# Designing a nanobody against the Nmd3 N-terminal domain: a trial-by-trial review

## The target and its site

The target is the Nmd3 N-terminal domain-containing protein from Archaeoglobus, and the chain used here may be only one domain of it. In eukaryotes, Nmd3 is best known as an export adaptor for the large ribosomal subunit. Every structure and every binding outcome below was computed; none was measured.

Target sequence: MKANSVKHPAIIQLRGEVGDRVEEVLKIVEKTCSDFEVENDDGVNIYVSDVNEARKVISKIKRVARVSVKMSTKYAGLRRGRVRTLFVYCVRFGYDN

The site combined a helix with a neighboring strand. The helix offered Val22, Glu23, Leu26, Lys27, Glu30 and Lys31, a greasy patch set among charges of both signs. The strand ran from Asp35 through Phe36, Glu37, Val38 and Glu39 to Asn40, with Val44 further along. His8, Cys33 and Ser34 contributed from loops. A binder therefore had to satisfy exposed acids and strand backbone as well as cover nonpolar surface.

The binder was a nanobody, numbered sequentially along the chain shown.

Starting design: QVQLVESGGGLVQAGGSLRLSCAASGRTLLLLVMGWFRQAPGKERESVAAIGLLLGTTHYADSVKGRFTISRDNSKNTVYLQMNSLKPEDTAVYYCAAKYSSSLTDFDNYDYWGQGTQVTVSS

In the starting model, CDR1 placed Leu30 against target Asn40 and Leu32 against Phe36 and Val38. CDR2 laid Leu54 over Leu26, Lys27 and Glu30, and Leu55 over Glu30 and Lys31. In CDR3, the backbones of Tyr100 and Ser102 hydrogen-bonded to the backbones of target Val38 and Phe36, Ser101 touched Glu37, and Asp106 formed a salt bridge with Lys7.

## Trial 1: L54E/S103G

The first trial made two swaps. Leu54 in CDR2 covered target Leu26, Lys27 and Glu30, while Ser103 in CDR3 made only marginal contact with Asp35. L54E introduced an acid and S103G removed a small side chain.

Predicted affinity was far lower than that of the starting design, which remained the running best. The model gave no trustworthy placement for either new residue. A likely reason is that Glu54 put a negative charge where a nonpolar side chain had met Leu26, close to the acidic Glu30, but the pair was not separated here.

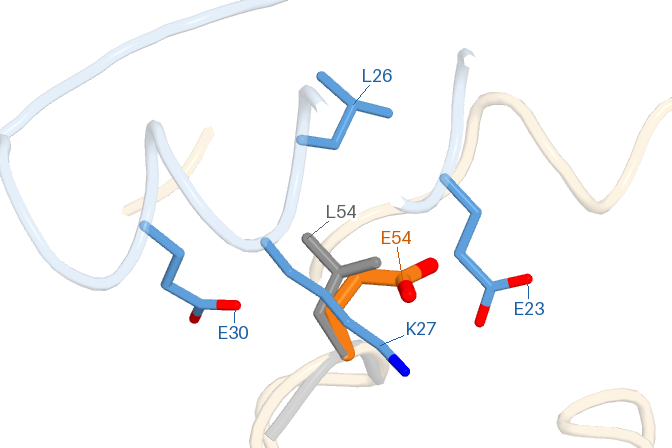
Close-up of L54E laid onto the earlier design's pose, with the old side chain in gray, the new one in orange, and target residues Glu23, Leu26, Lys27 and Glu30 in blue. These views use one predicted model apiece and draw its polar contacts as dashes; a bond that most other predictions lack is treated as absent in the text.

## Trial 2: L30I/S102D

Leu30 in CDR1 rested against target Asn40. Ser102 in CDR3 did more: its backbone and its side chain both hydrogen-bonded to the backbone of Phe36, and it also lay against that residue. L30I kept a nonpolar side chain of the same size; S102D added a negative charge.

The pair was predicted to bind far more weakly, and the running best stood. No reliable new contacts could be read. Asp102 probably suffered from repulsion near the target's Asp35 and Glu37, though L30I may have contributed.

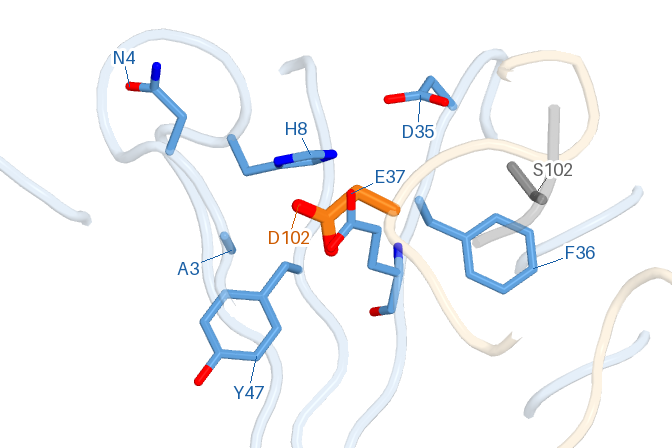
Close-up of S102D laid onto the earlier design's pose, with target residues including His8, Asp35, Phe36 and Glu37.

## Trial 3: S102L

This trial changed Ser102 alone, replacing the small polar residue that was bonded to the Phe36 backbone with a larger nonpolar one.

Again predicted affinity was far lower, and Ser102 stayed. The interface was not modelled with enough confidence to say what Leu102 touched. Leucine's side chain cannot form hydrogen bonds, so losing the polar link to the strand is a plausible cause.

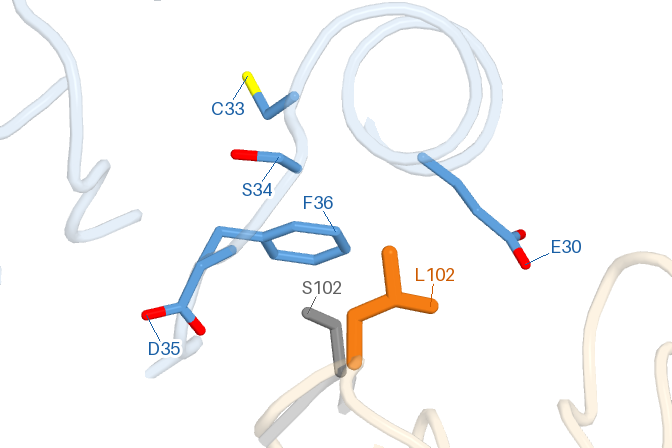
Close-up of S102L, with target residues Glu30, Cys33, Ser34, Asp35 and Phe36.

## Trial 4: L55G/D111L

Leu55 in CDR2 lay against target Glu30 and Lys31, whereas Asp111 in CDR3 had no lasting contact with the target. L55G stripped away a side chain, and D111L exchanged a charge for a nonpolar group.

The result was a far lower predicted affinity, with the running best unchanged. Neither residue had a dependable new position. Glycine could not replace the surface that Leu55 had covered, which may explain part of the drop, but the effect of D111L cannot be separated from it.

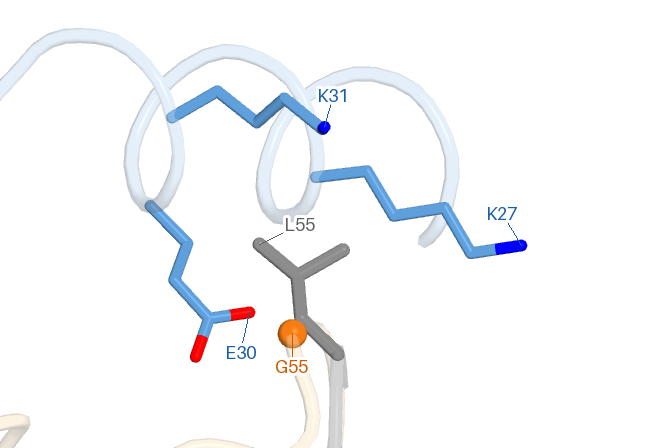
Close-up of L55G, with target residues Lys27, Glu30 and Lys31.

## Trial 5: Y100V

Tyr100 in CDR3 used its backbone to hydrogen-bond with target Val38 and its side chain to cover the same residue. Y100V retained nonpolar character but gave up the aromatic ring.

Predicted affinity fell by a large margin, so Tyr100 was kept. The new pose was too uncertain to supply contacts. The smaller valine probably covered less of the nonpolar surface around Val38.

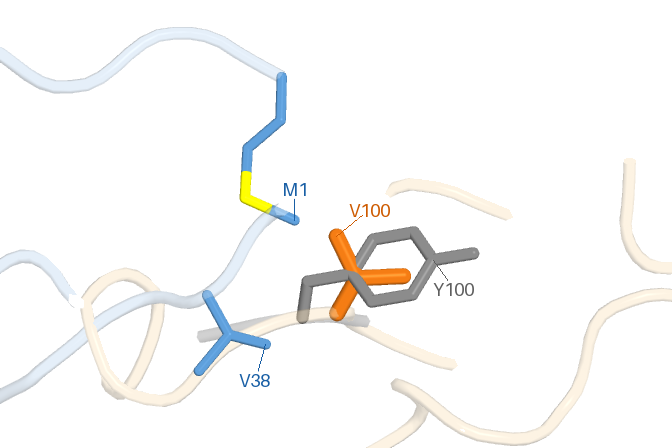
Close-up of Y100V laid onto the earlier design's pose, with target residues Met1 and Val38.

## Trial 6: S101H

Ser101, next along CDR3, touched only Glu37 on the target. S101H replaced it with a larger, aromatic side chain capable of hydrogen bonding.

Predicted affinity was higher, and the design carrying His101 became the running best. His101 hydrogen-bonded to Asp35 and lay against both Asp35 and Glu37, while binder Leu30 gained contact with Glu39. A larger polar group was likely better suited to this acidic stretch than the short serine.

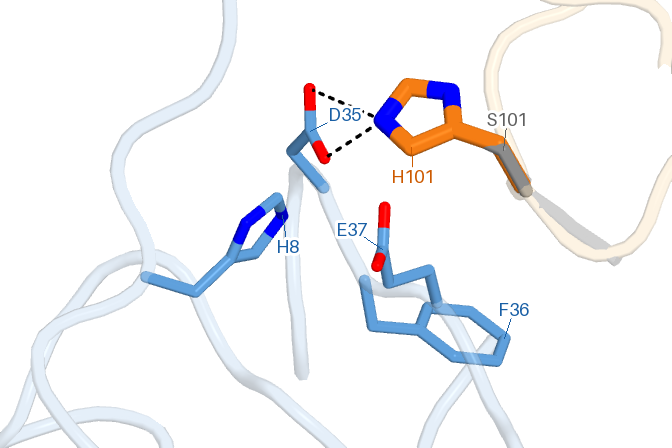
Close-up of S101H, with target residues His8, Asp35, Phe36 and Glu37.

## Trial 7: H101L

The same position was changed again. His101 now held the hydrogen bond to target Asp35 and the contact with Glu37; H101L offered a nonpolar side chain instead.

The swap was predicted to bind far worse than the running best, which kept His101. Leu101 had no dependable placement. Leucine could not hydrogen-bond to Asp35, and a nonpolar group had little to offer two acids.

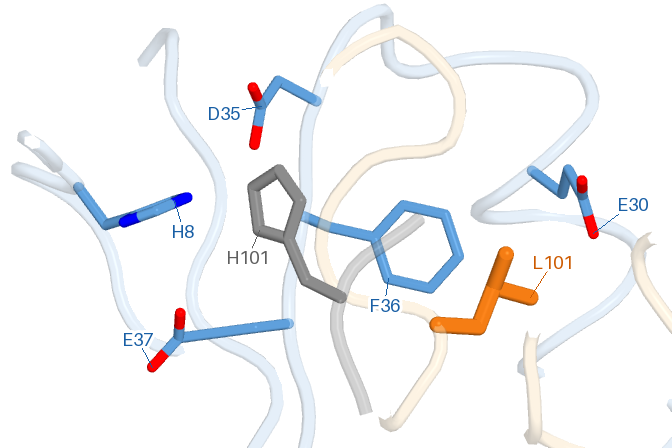
Close-up of H101L laid onto the earlier design's pose, with target residues including His8, Asp35, Phe36 and Glu37.

## Trial 8: N109Y

Asn109, later in CDR3, had no stable contact with the target. N109Y supplied a large aromatic side chain with a hydroxyl group.

Predicted affinity was essentially unchanged, and Asn109 remained in the running best. Tyr109 did form a hydrogen bond to target Lys7. That bond probably added little because it lay at the margin of the main contact area.

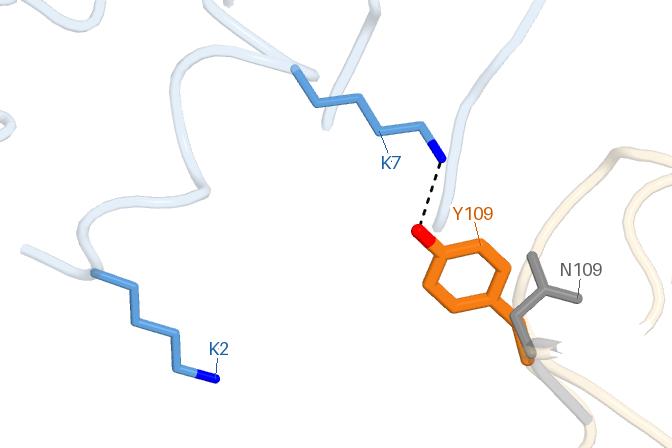
Close-up of N109Y, with target residues Lys2 and Lys7.

## Trial 9: G52R/L55F

Both swaps fell in CDR2. Gly52 made no stable target contact, and Leu55 lay against Glu30 and Lys31. G52R added a long, positively charged side chain; L55F substituted an aromatic ring for a smaller nonpolar group.

The pair had a higher predicted affinity, and both changes were carried into the new running best. Arg52 formed a salt bridge with target Glu30, and Phe55 extended its contact to Lys27 while keeping Glu30 and Lys31. Opposite charge and a broader nonpolar surface are both reasonable explanations, but their shares cannot be assigned.

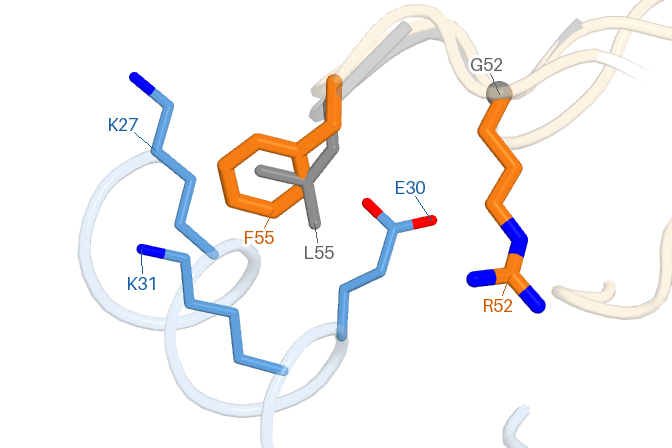
Close-up of L55F and G52R, with target residues Lys27, Glu30 and Lys31.

## Trial 10: F55W/Y100V

Phe55 now covered target Lys27, Glu30 and Lys31, and Tyr100 still met Val38 through backbone and side chain. F55W enlarged the aromatic group, while Y100V repeated an earlier change in the newer background.

Predicted affinity was far lower, and neither swap was kept. No contacts could be assigned with confidence. Y100V alone had already produced a large drop, so it may account for this one; the trial says little about tryptophan at position 55.

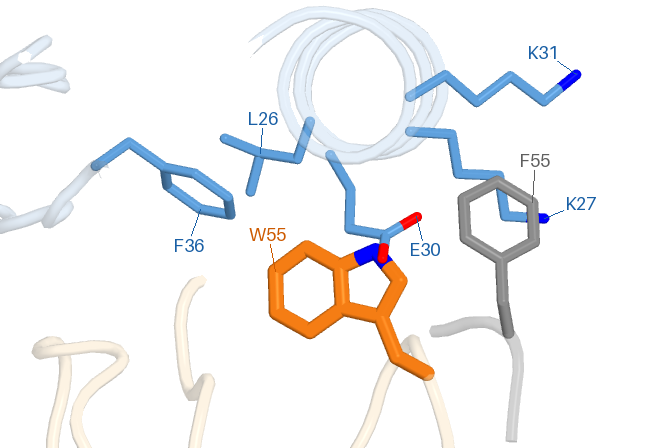
Close-up of F55W, with target residues Leu26, Lys27, Glu30, Lys31 and Phe36.

## Trial 11: R52F

Arg52 lay against target Glu30 and formed a salt bridge with it. R52F replaced the charge with an aromatic ring.

The running best held, as the variant's predicted affinity was far lower. The placement of Phe52 could not be trusted. Phenylalanine has no positive charge to pair with Glu30, the simplest explanation for the loss.

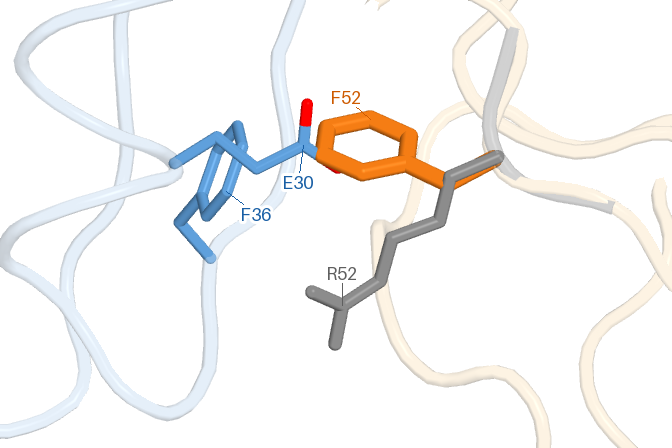
Close-up of R52F laid onto the earlier design's pose, with target residues Glu30 and Phe36.

## Trial 12: S103G

Here S103G was tested by itself. Ser103 had only slight contact with target Asp35.

There was no meaningful change in predicted affinity, and Ser103 was retained. Gly103 made no stable contact, and binder Asp106 came near Asp35, an unfavorable pairing of like charges. Ser103 evidently contributed little, which shifts suspicion in the first trial toward L54E, although the background had since changed.

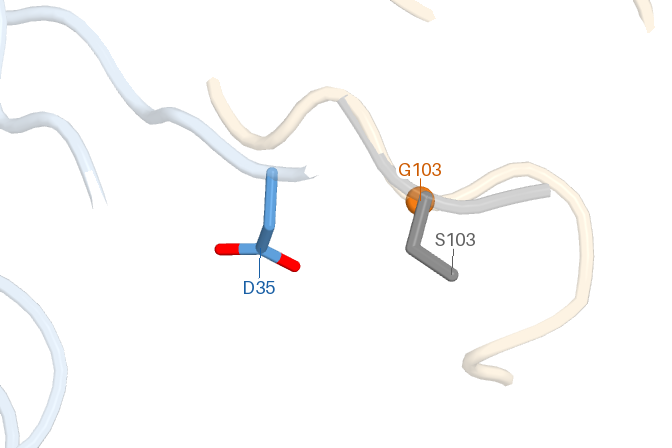
Close-up of S103G, with target residue Asp35.

## Trial 13: L54M

Leu54 at this stage lay against target Leu26 and Glu30. L54M kept a nonpolar side chain but made it longer and more flexible.

Predicted affinity was lower, though not drastically, and Leu54 stayed in the running best. Met54 kept Leu26, gained Lys27 and lost Glu30. These contacts do not clearly explain the decline; methionine's added flexibility is one possibility.

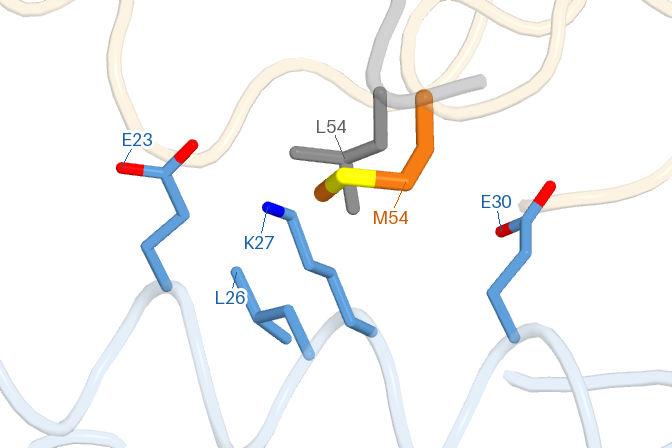
Close-up of L54M, with target residues Glu23, Leu26, Lys27 and Glu30.

## Trial 14: S102N

Ser102 still joined target Phe36 through both backbone and side-chain hydrogen bonds. S102N introduced a longer side chain that was polar but uncharged.

This swap raised predicted affinity, and Asn102 entered the running best. Its side chain hydrogen-bonded to the backbones of Ser34 and Phe36, its own backbone bond to Phe36 persisted, and it also lay against Asp35. The salt bridge from Arg52 to Glu30 was lost, though the two remained in contact. The extra reach of a neutral polar group likely outweighed that loss.

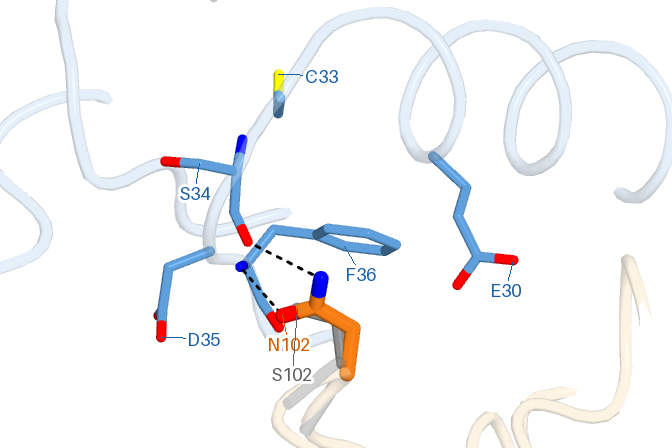
Close-up of S102N, with target residues Glu30, Cys33, Ser34, Asp35 and Phe36.

## Trial 15: R52S

Arg52 now touched target Glu30 without the salt bridge. R52S put a short, neutral polar residue in its place.

The variant's predicted affinity was lower, and Arg52 was kept. Ser52 hydrogen-bonded to Glu30, and binder Leu30 gained contact with Val44. Those gains did not compensate, perhaps because serine lacked arginine's size and positive charge.

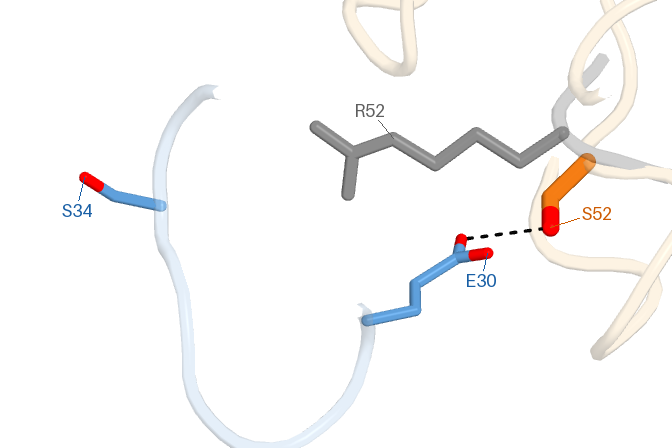
Close-up of R52S, with target residues Glu30 and Ser34.

## Trial 16: R52I

Position 52 was changed once more, from the arginine touching target Glu30 to a nonpolar, branched residue through R52I.

Predicted affinity dropped sharply, leaving the running best in place. Ile52 had no reliable pose. Like phenylalanine, isoleucine could offer Glu30 neither charge nor a hydrogen bond.

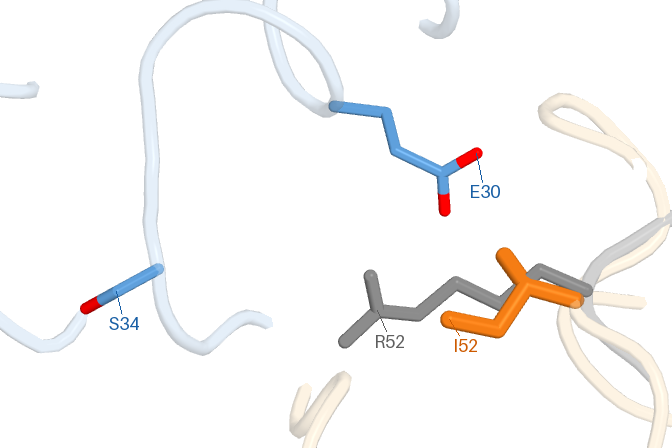
Close-up of R52I laid onto the earlier design's pose, with target residues Glu30 and Ser34.

## Trial 17: H101Y/D106L

His101 hydrogen-bonded to target Asp35 and lay against Glu37, while Asp106 no longer had a stable target contact. H101Y kept an aromatic, polar side chain; D106L removed a negative charge.

The pair's predicted affinity was far lower, and both original residues stayed. Neither replacement was placed confidently. Since tyrosine can also hydrogen-bond, and the swaps were never separated, the cause remains open.

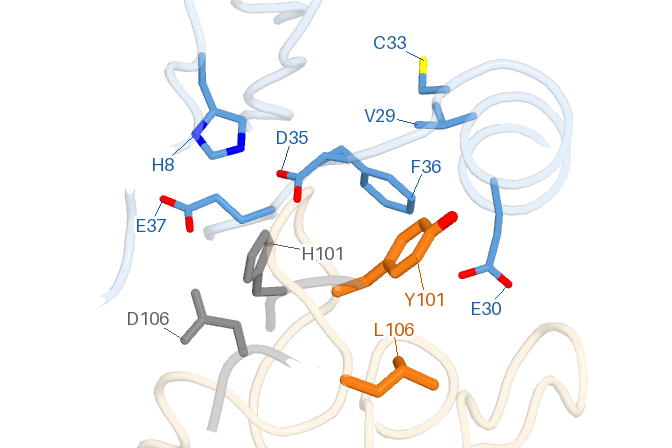
Close-up of H101Y and D106L laid onto the earlier design's pose, with target residues including His8, Glu30, Asp35, Phe36 and Glu37.

## Trial 18: L54I

Leu54 lay against target Leu26, Lys27 and Glu30. L54I changed the branching of the side chain but not its size or nonpolar character.

Predicted affinity was about the same, so Leu54 remained. Ile54 kept Leu26 and Lys27 but lost Glu30, while Arg52 regained its salt bridge with Glu30. These opposing changes may have roughly balanced.

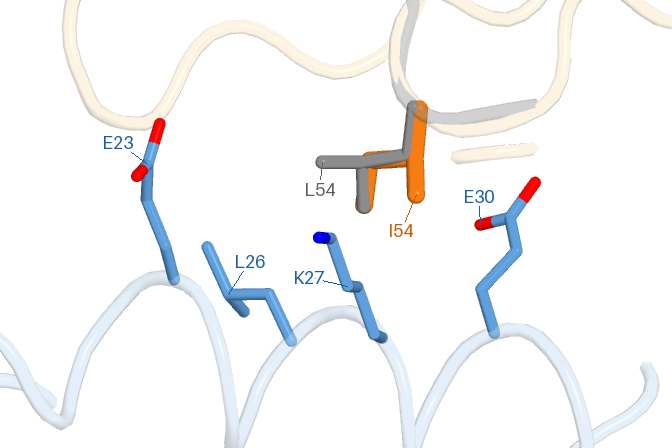
Close-up of L54I, with target residues Glu23, Leu26, Lys27 and Glu30.

## The overall best design

The overall best was the design reached with S102N, which combined G52R, L55F, S101H and S102N. Its predicted affinity was far higher than the starting design's, and its interface was modelled with confidence.

Final design: QVQLVESGGGLVQAGGSLRLSCAASGRTLLLLVMGWFRQAPGKERESVAAIRLLFGTTHYADSVKGRFTISRDNSKNTVYLQMNSLKPEDTAVYYCAAKYHNSLTDFDNYDYWGQGTQVTVSS

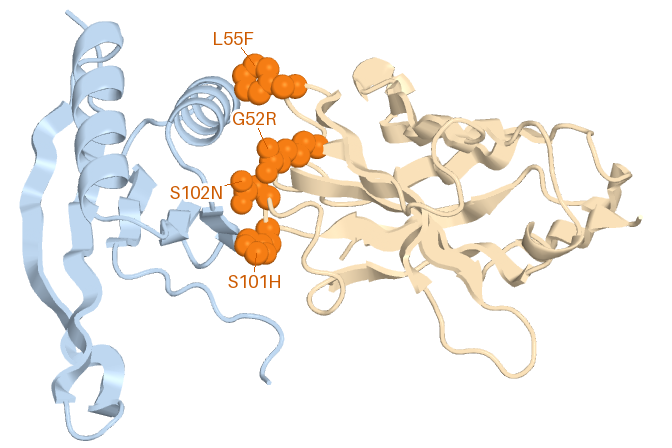
The whole final complex, with the target in pale blue, the binder in pale orange, and the side chains that differ from the start as orange spheres.

## What this target wants from a binder

The predictions favor a CDR3 that follows the target strand from Asp35 to Val38. Position 100 calls for tyrosine over valine, to cover Val38. Position 101 suits histidine, which reaches Asp35; serine was weaker and leucine much weaker, while tyrosine was tested only alongside D106L. Position 102 favors a neutral polar side chain that can bond to the strand backbone, with asparagine ahead of serine. Leucine is best avoided there, and aspartate looks risky, though it was tried only with L30I.

On the helix, position 54 favors a compact nonpolar residue over Leu26: leucine and isoleucine were nearly equal, and methionine was weaker. Glutamate is a poor prospect, with some doubt because it came with S103G. Position 52 favors arginine opposite Glu30, with serine weaker and phenylalanine or isoleucine much weaker. Phenylalanine at 55 is a sound choice, but its benefit was never separated from that of Arg52, and tryptophan remains unresolved.

In CDR1, Leu30 and Leu32 supply nonpolar contact with the strand, but Leu32 was never varied and Leu30 only in a pair. Positions 103 and 109 appear to offer little leverage. Overall, the predictions favor matching the acids with polar or positive groups, keeping nonpolar side chains over Leu26 and Val38, and keeping added negative charge away from Asp35, Glu37 and Glu30.